Student: The target is a YdhG-like domain-containing protein, with this sequence: MAQPTVEEFLADLQHPRADDVRRIRAAIMAGNAELTEHVKWKAPSFCSRGVDRVTFRLFPTDHLQLVFHRGVTPQDTEGFEFGDDAGLLRWVAPDRAVLTLGDPAEVAAQQQAIVALVNRWVAV

The starting binder is this nanobody: QLQLVESGGGLVQAGGSLRLSCTASGSVNSMGWFRQGPGKEREFVAYIIVGSGSTYYADSVKGRFTISRDNAKNTLYLQMNSLKSEDTAVYYCAAQNARLYSGRFVWGKGTRVTVSS

Co-folded model of the target and the binder:
């Protein structure tokens, strides 16, 4: 069964934070011409060089998150380091982290910092 | 519990300058300024990341306002130059608590800035 495009998915999205999902997706895609996007696990996912690197977590609907990861294939984490000088990431594994998006005021303030963080992340 | 105390608001003539301060009582990852003008919604003004020092501005203030921070004093500043009547607002300090990953800001009580023509 074919997955919708990210645009089709977002057009029909029923989520309390749908406006912020659309806003953050637009900012991420505008901030890096090398990213591609597709729907994975019923969420927008941003790919670099064919690997999913940043994926929305839309469920449960009482909060909104971005998952920073290195794809589904196990990677050697020895010596892997990434500086999150913004303090936005909660690390759940050496190479996997979660960013929780706050309410619209926080998203507005952090949008550019999130895009910069995504760009640094996908380069490693 | 994290508290934010703003100061430096006041009455200033258009074209003038004013410097706002905000002192945080505990560890923060980021800080910012928001403002709410008469009859308007609260809007983003400027944001700084504590660790890197990276700064971000709303288009309406870019080139006129400068956000900065004294890490030793845990104090945020907003230097406001070339003030316009449209800058009249209550200015709120906001900060993200270093220990919370909810994405939510803690807010100060605000300091009033009035720009007269």
């Amino acid at each position: 069964m074919a997955q919708p495009t990210v645009e089709e998915f977002l057009a029909d999205l029923q989520h309390p934070r749908a406006d912020d999902v659309r806003r953050i997706r637009a900012a991420i895609m505008a901030g890096n011409a090398e990213l591609t996007e597709h729907v994975k696990w019923k969420a927008p996912s941003f790919c670099s060089r064919g690997v999913d690197r940043v994926t929305f977590r839309l469920f449960p609907t009482d909060h909104l998150q971005l998952v920073f990861h290195r794809g589904v294939t196990p990677q050697d984490t020895e010596g892997f380091e990434f500086g999150d000088d913004a303090g936005l990431l909660r690390w759940v594994a050496p190479d996997r982290a979660v960013l929780t998006l706050g309410d619209p005021a926080e998203v507005a303030a952090q949008q550019q910092a999130i895009v910069a963080l995504v760009n640094r992340w996908v380069a490693v | 519990q994290l508290q934010l105390v703003e100061s430096g608001g006041g009455l200033v003539q258009a074209g003038g300058s004013l410097r706002l301060s905000c002192t945080a009582s505990g560890s923060v990852n980021s800080m910012g300024w928001f403002r709410q003008g008469p009859g308007k919604e609260r809007e983003f003004v400027a944001y700084i990341i504590v660790g890197s020092g990276s700064t971000y501005y709303a288009d309406s203030v870019k080139g006129r306002f400068t956000i900065s921070r004294d890490n030793a004093k845990n104090t945020l500043y907003l230097q406001m130059n070339s003030l316009k009547s449209e800058d009249t607002a209550v200015y709120y300090c906001a900060a993200q608590n270093a220990r919370l990953y909810s994405g939510r800001f803690v807010w100060g009580k605000g300091t009033r800035v009035t720009v007269s023509s």

Tutor: Every structure and binding effect here is a computed prediction, not a measurement.

Student: The first round edits the binder with Y56Q, numbering straight along the chain. Is it an upgrade?

Tutor: No, it is predicted to be more of a sidegrade. Tyr56 rests against the target's helical residues Gln112 and Ala113. Glutamine keeps touching Gln112 and adds a hydrogen bond to it, but lets go of Ala113. Among other shifts, binder Tyr47 loses its hydrogen bond to target Gln110. Gains and losses may cancel, and Tyr56 stays.

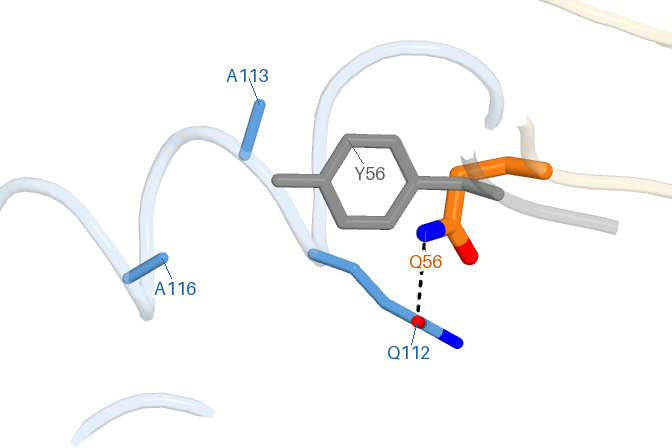
Y56Q beside target Gln112, Ala113 and Ala116, with the old side chain gray, the new one orange and target residues blue. Only one of the repeated predictions is pictured each time, with dashes for its possible hydrogen bonds; only those that persist from model to model count as bonds in the text.

Student: Does Y56M give better affinity than the current lead has?

Tutor: No, far poorer predicted affinity. The variant has no reliable bound arrangement, so there are no new contacts to inspect. Since glutamine is tolerated and methionine is not, a polar tip may matter more here than an aromatic ring.

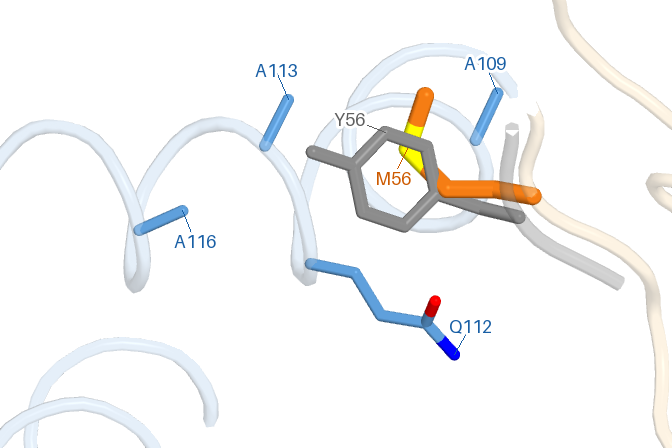
Y56M with target Ala109, Gln112, Ala113 and Ala116.

Student: Does G51R improve binding to the target?

Tutor: Yes, in the prediction. Gly51, in the binder's CDR2 loop, has no side chain and only grazes Asp85 in a target loop. Arginine lies against that aspartate and forms a salt bridge with it. Pairing a long, positive side chain with the negative carboxylate probably explains the gain. G51R joins the current lead.

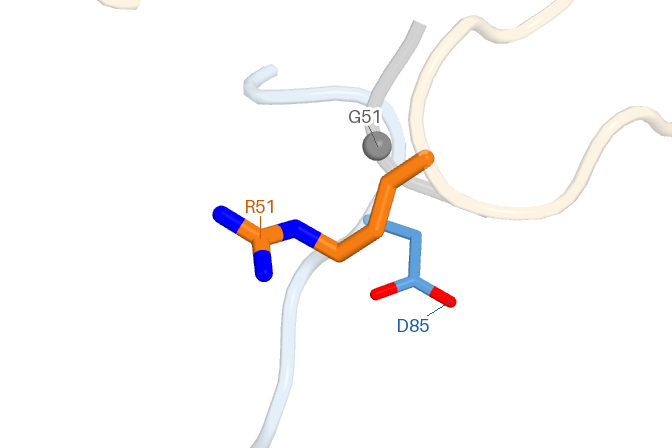
G51R with target Asp85.

Student: Is binding better after F105L, or not?

Tutor: Better, yes, as modelled. Phe105, in the binder's CDR3, touches Glu106, Ala109 and Gln110 on the target's helix. Leucine touches only Glu106 and keeps the backbone hydrogen bond to it. Meanwhile, binder Arg42 gains a salt bridge with target Asp103, binder Tyr101 meets target Arg90, and binder Gly103 forms a backbone-to-backbone hydrogen bond with target Thr100. A less bulky side chain may let these other parts settle against the target. F105L is carried forward.

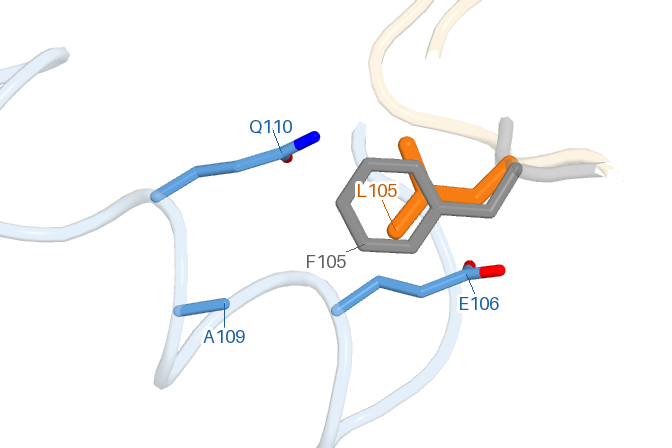
F105L with target Glu106, Ala109 and Gln110.

Student: Is S102Y an upgrade?

Tutor: No, a large predicted downgrade. Binder Ser102 lightly brushes target Gly87, Leu88 and Thr100, and with tyrosine the nanobody cannot be placed with confidence. A plausible reading is that the ring does not fit. Light contact does not necessarily mean there is room to fill.

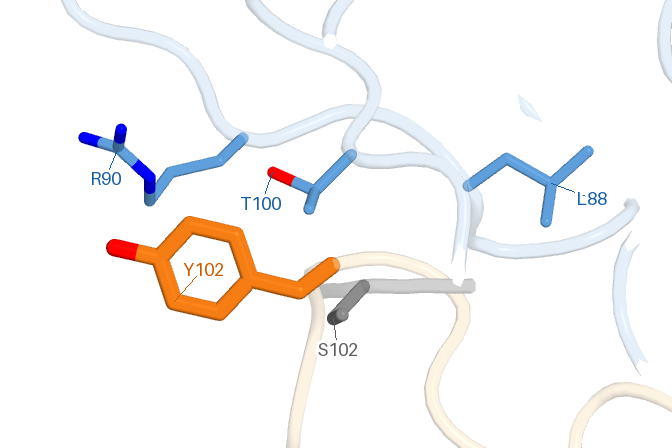
S102Y with target Leu88, Arg90 and Thr100.

Student: Does Y101L give better affinity than the current lead has?

Tutor: No, the computed affinity is much poorer. Binder Tyr101 lies across target Gly87, Leu89 and Arg90, where a loop runs into a strand. The leucine variant yields no trustworthy complex. Leucine is hydrophobic too, but it lacks the broad, flat face and the reach that probably let tyrosine cover this stretch.

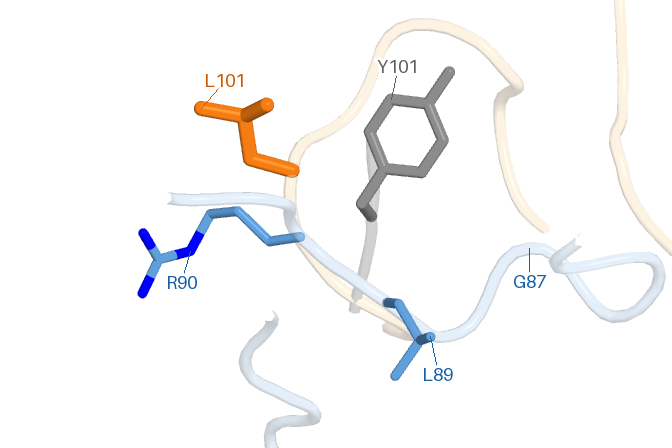
Y101L with target Gly87, Leu89 and Arg90.

Student: Does I49W improve binding?

Tutor: No, it makes predicted binding far worse. In the current lead, Ile49 sits against the target's Asp85 and Ala86. No dependable binding mode emerges for tryptophan, whose double ring may be too large for a spot so close to the target's loop.

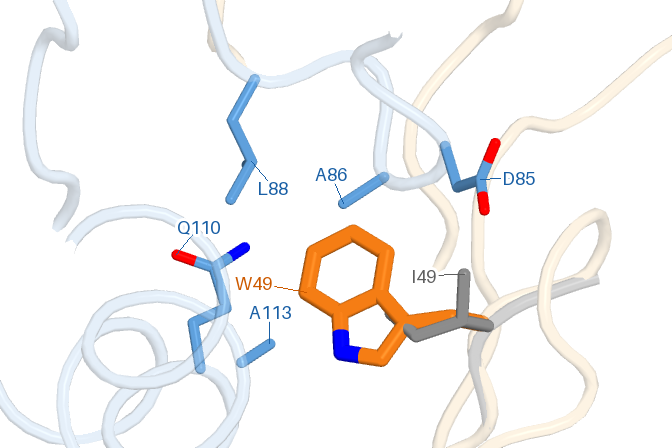
I49W laid onto the earlier design's pose, with target Asp85, Ala86, Leu88, Gln110 and Ala113.

Student: Is binding better after G103T, or not?

Tutor: Not. It is expected to be much worse. Binder Gly103 uses its backbone to hydrogen-bond with target Thr100 and Gln110. Threonine keeps the Gln110 bond, touches target Leu99 and Gln110, and bonds to the backbone of target Thr100 and Gly102. However, the direct pairing of backbones is gone, as are binder Arg42's salt bridge and binder Tyr101's contact with target Leu89. Making room for a side chain may shift the loop at a cost that the new contacts, here and elsewhere, cannot repay.

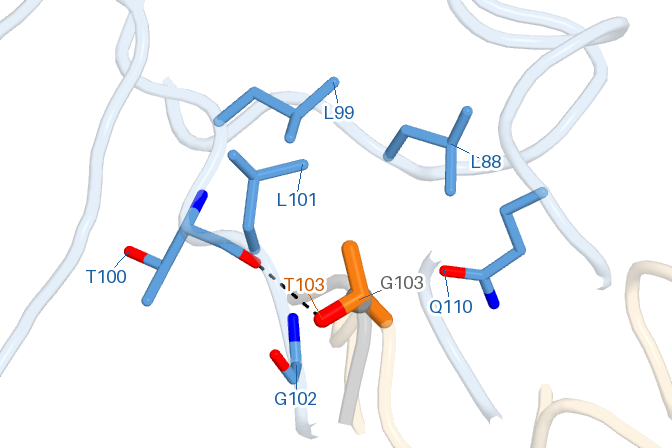
G103T with target Leu99, Thr100, Gly102 and Gln110 among the surrounding residues.

Student: Is L105H an upgrade?

Tutor: Yes, a predicted upgrade. Like leucine, histidine rests on target Glu106 and bonds to it through the backbone, but its polar ring adds a hydrogen bond of its own. Binder Phe34 also reaches Glu106, and binder Gln96 trades a hydrogen bond with target Gly87 for one with Gln110, while binder Asn29 eases off the target's loop. A ring that can donate a hydrogen bond seems a better partner for glutamate than either leucine or phenylalanine. The current lead now carries G51R and His105.

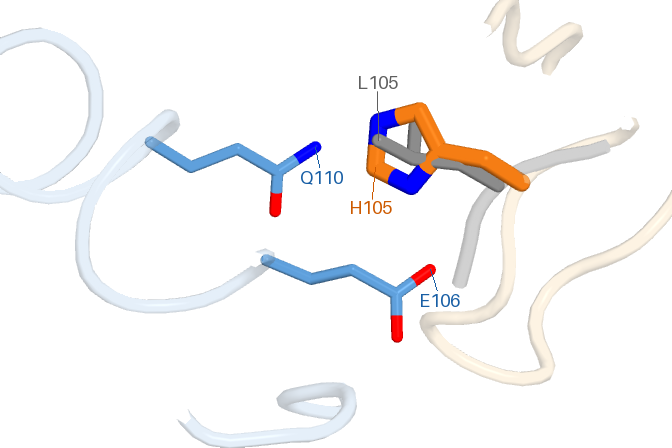
L105H with target Glu106 and Gln110.

Student: Does A98Y give better affinity than that lead has?

Tutor: No, poorer modelled affinity. Ala98, in the binder's CDR3, scarcely reaches target Gly87, whereas tyrosine makes real contact with it. No contact is lost, so the contacts do not explain the decline. Alanine stays.

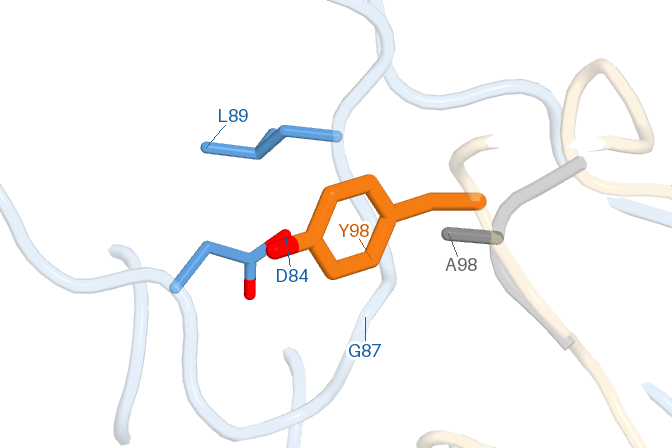
A98Y with target Asp84, Gly87 and Leu89.

Student: Does R104Y improve binding to the target?

Tutor: No, it is predicted to make binding far worse. Binder Arg104 only skims target Glu106, and tyrosine finds no lasting contact at all. New contacts nearby, including those between binder Ser102 and target Leu88, do not rescue it. Arginine's positive charge may help near the acidic Glu106 even without a salt bridge, since charges attract over a distance.

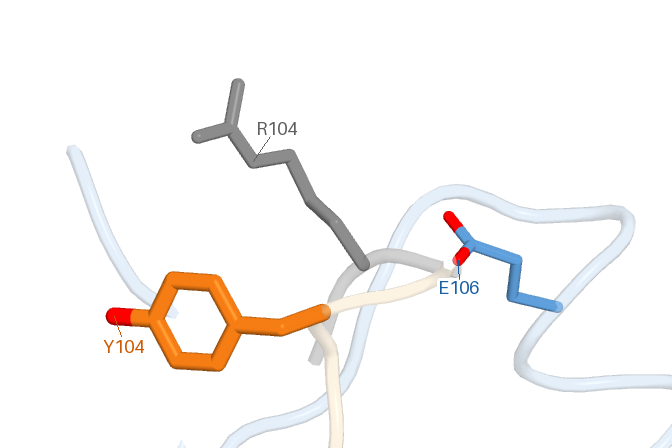
R104Y with target Glu106.

Student: Is binding better after N29F, or not?

Tutor: Not. Computed binding is much worse. Asn29, in the binder's CDR1, hovers at the edge of target Ala86 and Gly87, and phenylalanine presses onto both. Those contacts alone give no reason for the drop. Perhaps such small residues, which leave polar backbone exposed, make a poor surface for a large nonpolar ring.

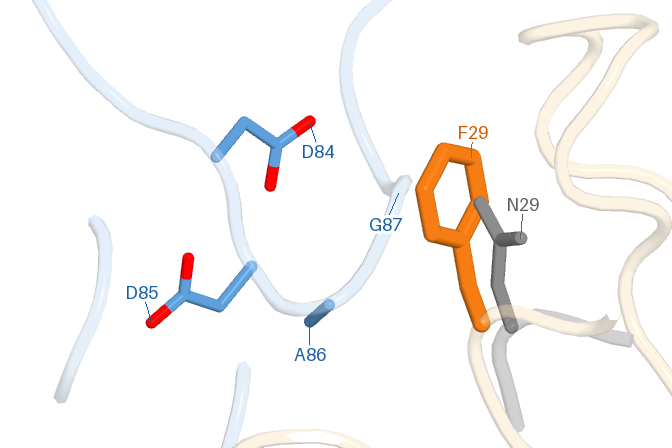
N29F with target Asp84, Asp85, Ala86 and Gly87.

Student: Is S102T an upgrade?

Tutor: No, more of a sidegrade in the prediction. Serine and threonine both make only glancing contact with target Thr100 and Leu101. Together with the tyrosine result, this suggests that the position accepts an extra methyl group but not a large ring. The current lead keeps Ser102.

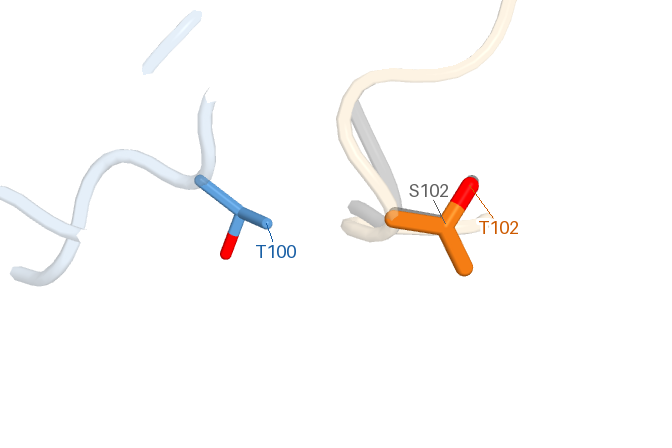
S102T with target Thr100.

Student: Does R104T give better affinity than the current lead has?

Tutor: No, poorer predicted affinity, though the drop is smaller than with tyrosine there. Threonine gives up arginine's faint contact with target Glu106 and finds no steady replacement, although binder Asn29 now touches target Gly87. Both edits at position 104 remove the positive charge, which fits an electrostatic role. Tyrosine's bulk may carry a further cost.

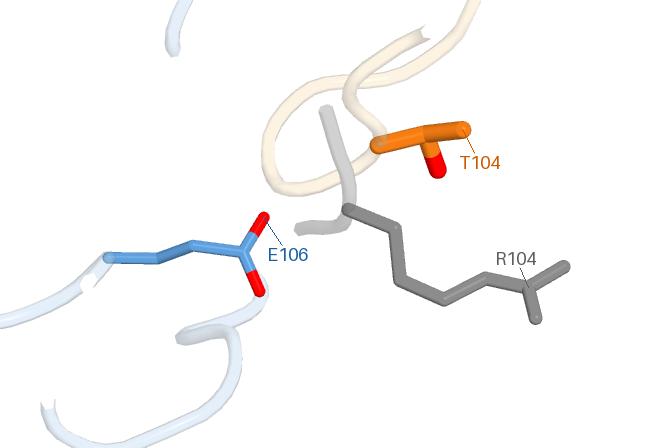
R104T with target Glu106.

Student: Does H105S improve binding?

Tutor: No, it makes modelled binding far worse. Binder His105 both covers target Glu106 and hydrogen-bonds to it, while the serine variant has no convincing placement on the target. Serine can donate a hydrogen bond too, but is probably too short to do the same job. So the earlier gain from leucine does not mean that smaller is always better here.

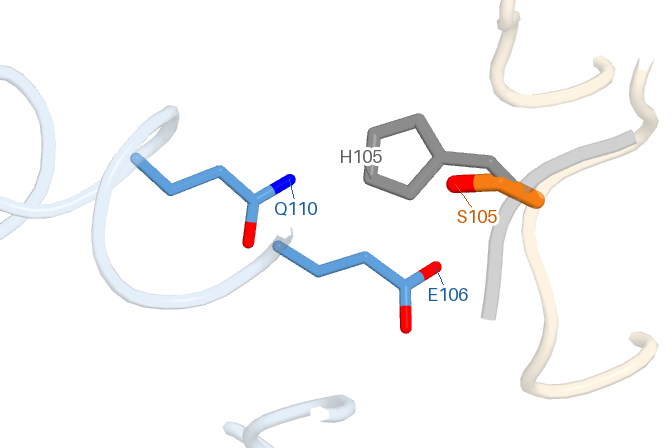
H105S laid onto the earlier design's pose, with target Glu106 and Gln110.

Student: Is binding better after I49A, or not?

Tutor: Not. It is predicted to be much worse. Binder Ile49 leans on target Ala86, and with alanine the bound arrangement becomes uncertain. Trimming the side chain may leave a gap. Since tryptophan also fares badly, this position appears to need something close to isoleucine's size and shape.

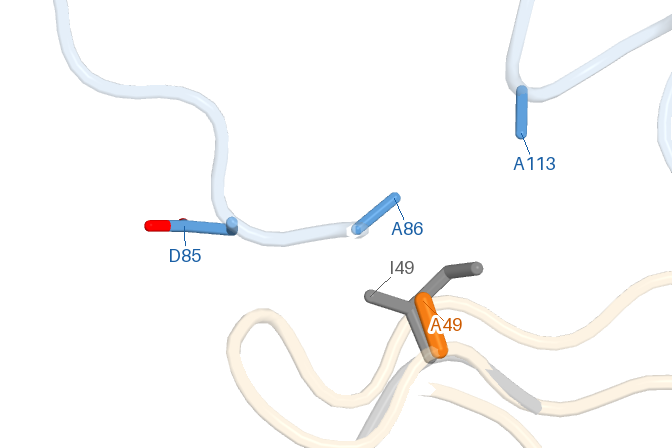
I49A laid onto the earlier design's pose, with target Asp85, Ala86 and Ala113.

Student: Which design comes out best overall?

Tutor: The one carrying G51R and F105H, the latter reached by way of leucine. It is predicted to bind far better than the starting nanobody, and its interface is modelled with confidence. Its sequence is: QLQLVESGGGLVQAGGSLRLSCTASGSVNSMGWFRQGPGKEREFVAYIIVRSGSTYYADSVKGRFTISRDNAKNTLYLQMNSLKSEDTAVYYCAAQNARLYSGRHVWGKGTRVTVSS

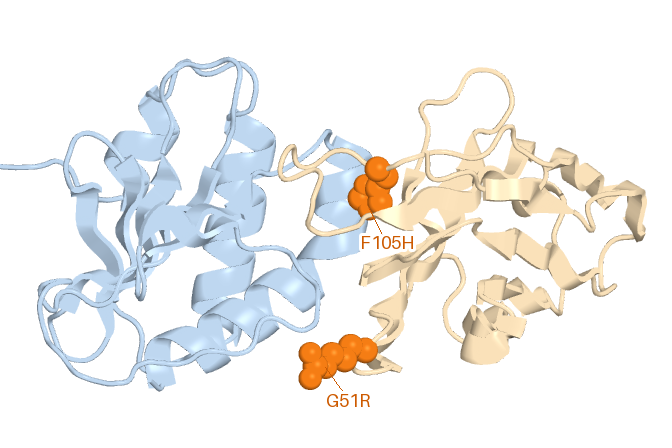
The whole final complex, with the target pale blue, the binder pale orange and the side chains changed by G51R and F105H as orange spheres.

Student: What does this target want from a binder?

Tutor: The predictions favor aromatic side chains along the target's helical stretch from Ala105 to Ala113, supplied by binder Phe34, Phe44, Tyr47, Tyr56 and Trp107. Of these, only position 56 is probed, and it tolerates glutamine but not methionine. The polar residues on that stretch seem to want hydrogen-bond partners: binder Tyr47 and Gln96 for target Gln110, and binder His105 for target Glu106, which it also covers.

Along the target's loop and strand from Asp85 to Arg90, they favor a positive Arg51 facing Asp85, a medium-sized hydrophobic Ile49 on Ala86, and the broad ring of Tyr101 over Leu89 and Arg90. In the binder's CDR3, they also favor a small residue at 102, glycine at 103 and arginine at 104.

They argue against large rings at binder positions 29, 98, 102 and 104, against a much larger or smaller residue at 49, and against cutting Tyr101 down to leucine or His105 to serine. Added contact alone is a poor guide: the edits that remain in the best predicted binder each give an acidic target residue a chemically suitable partner.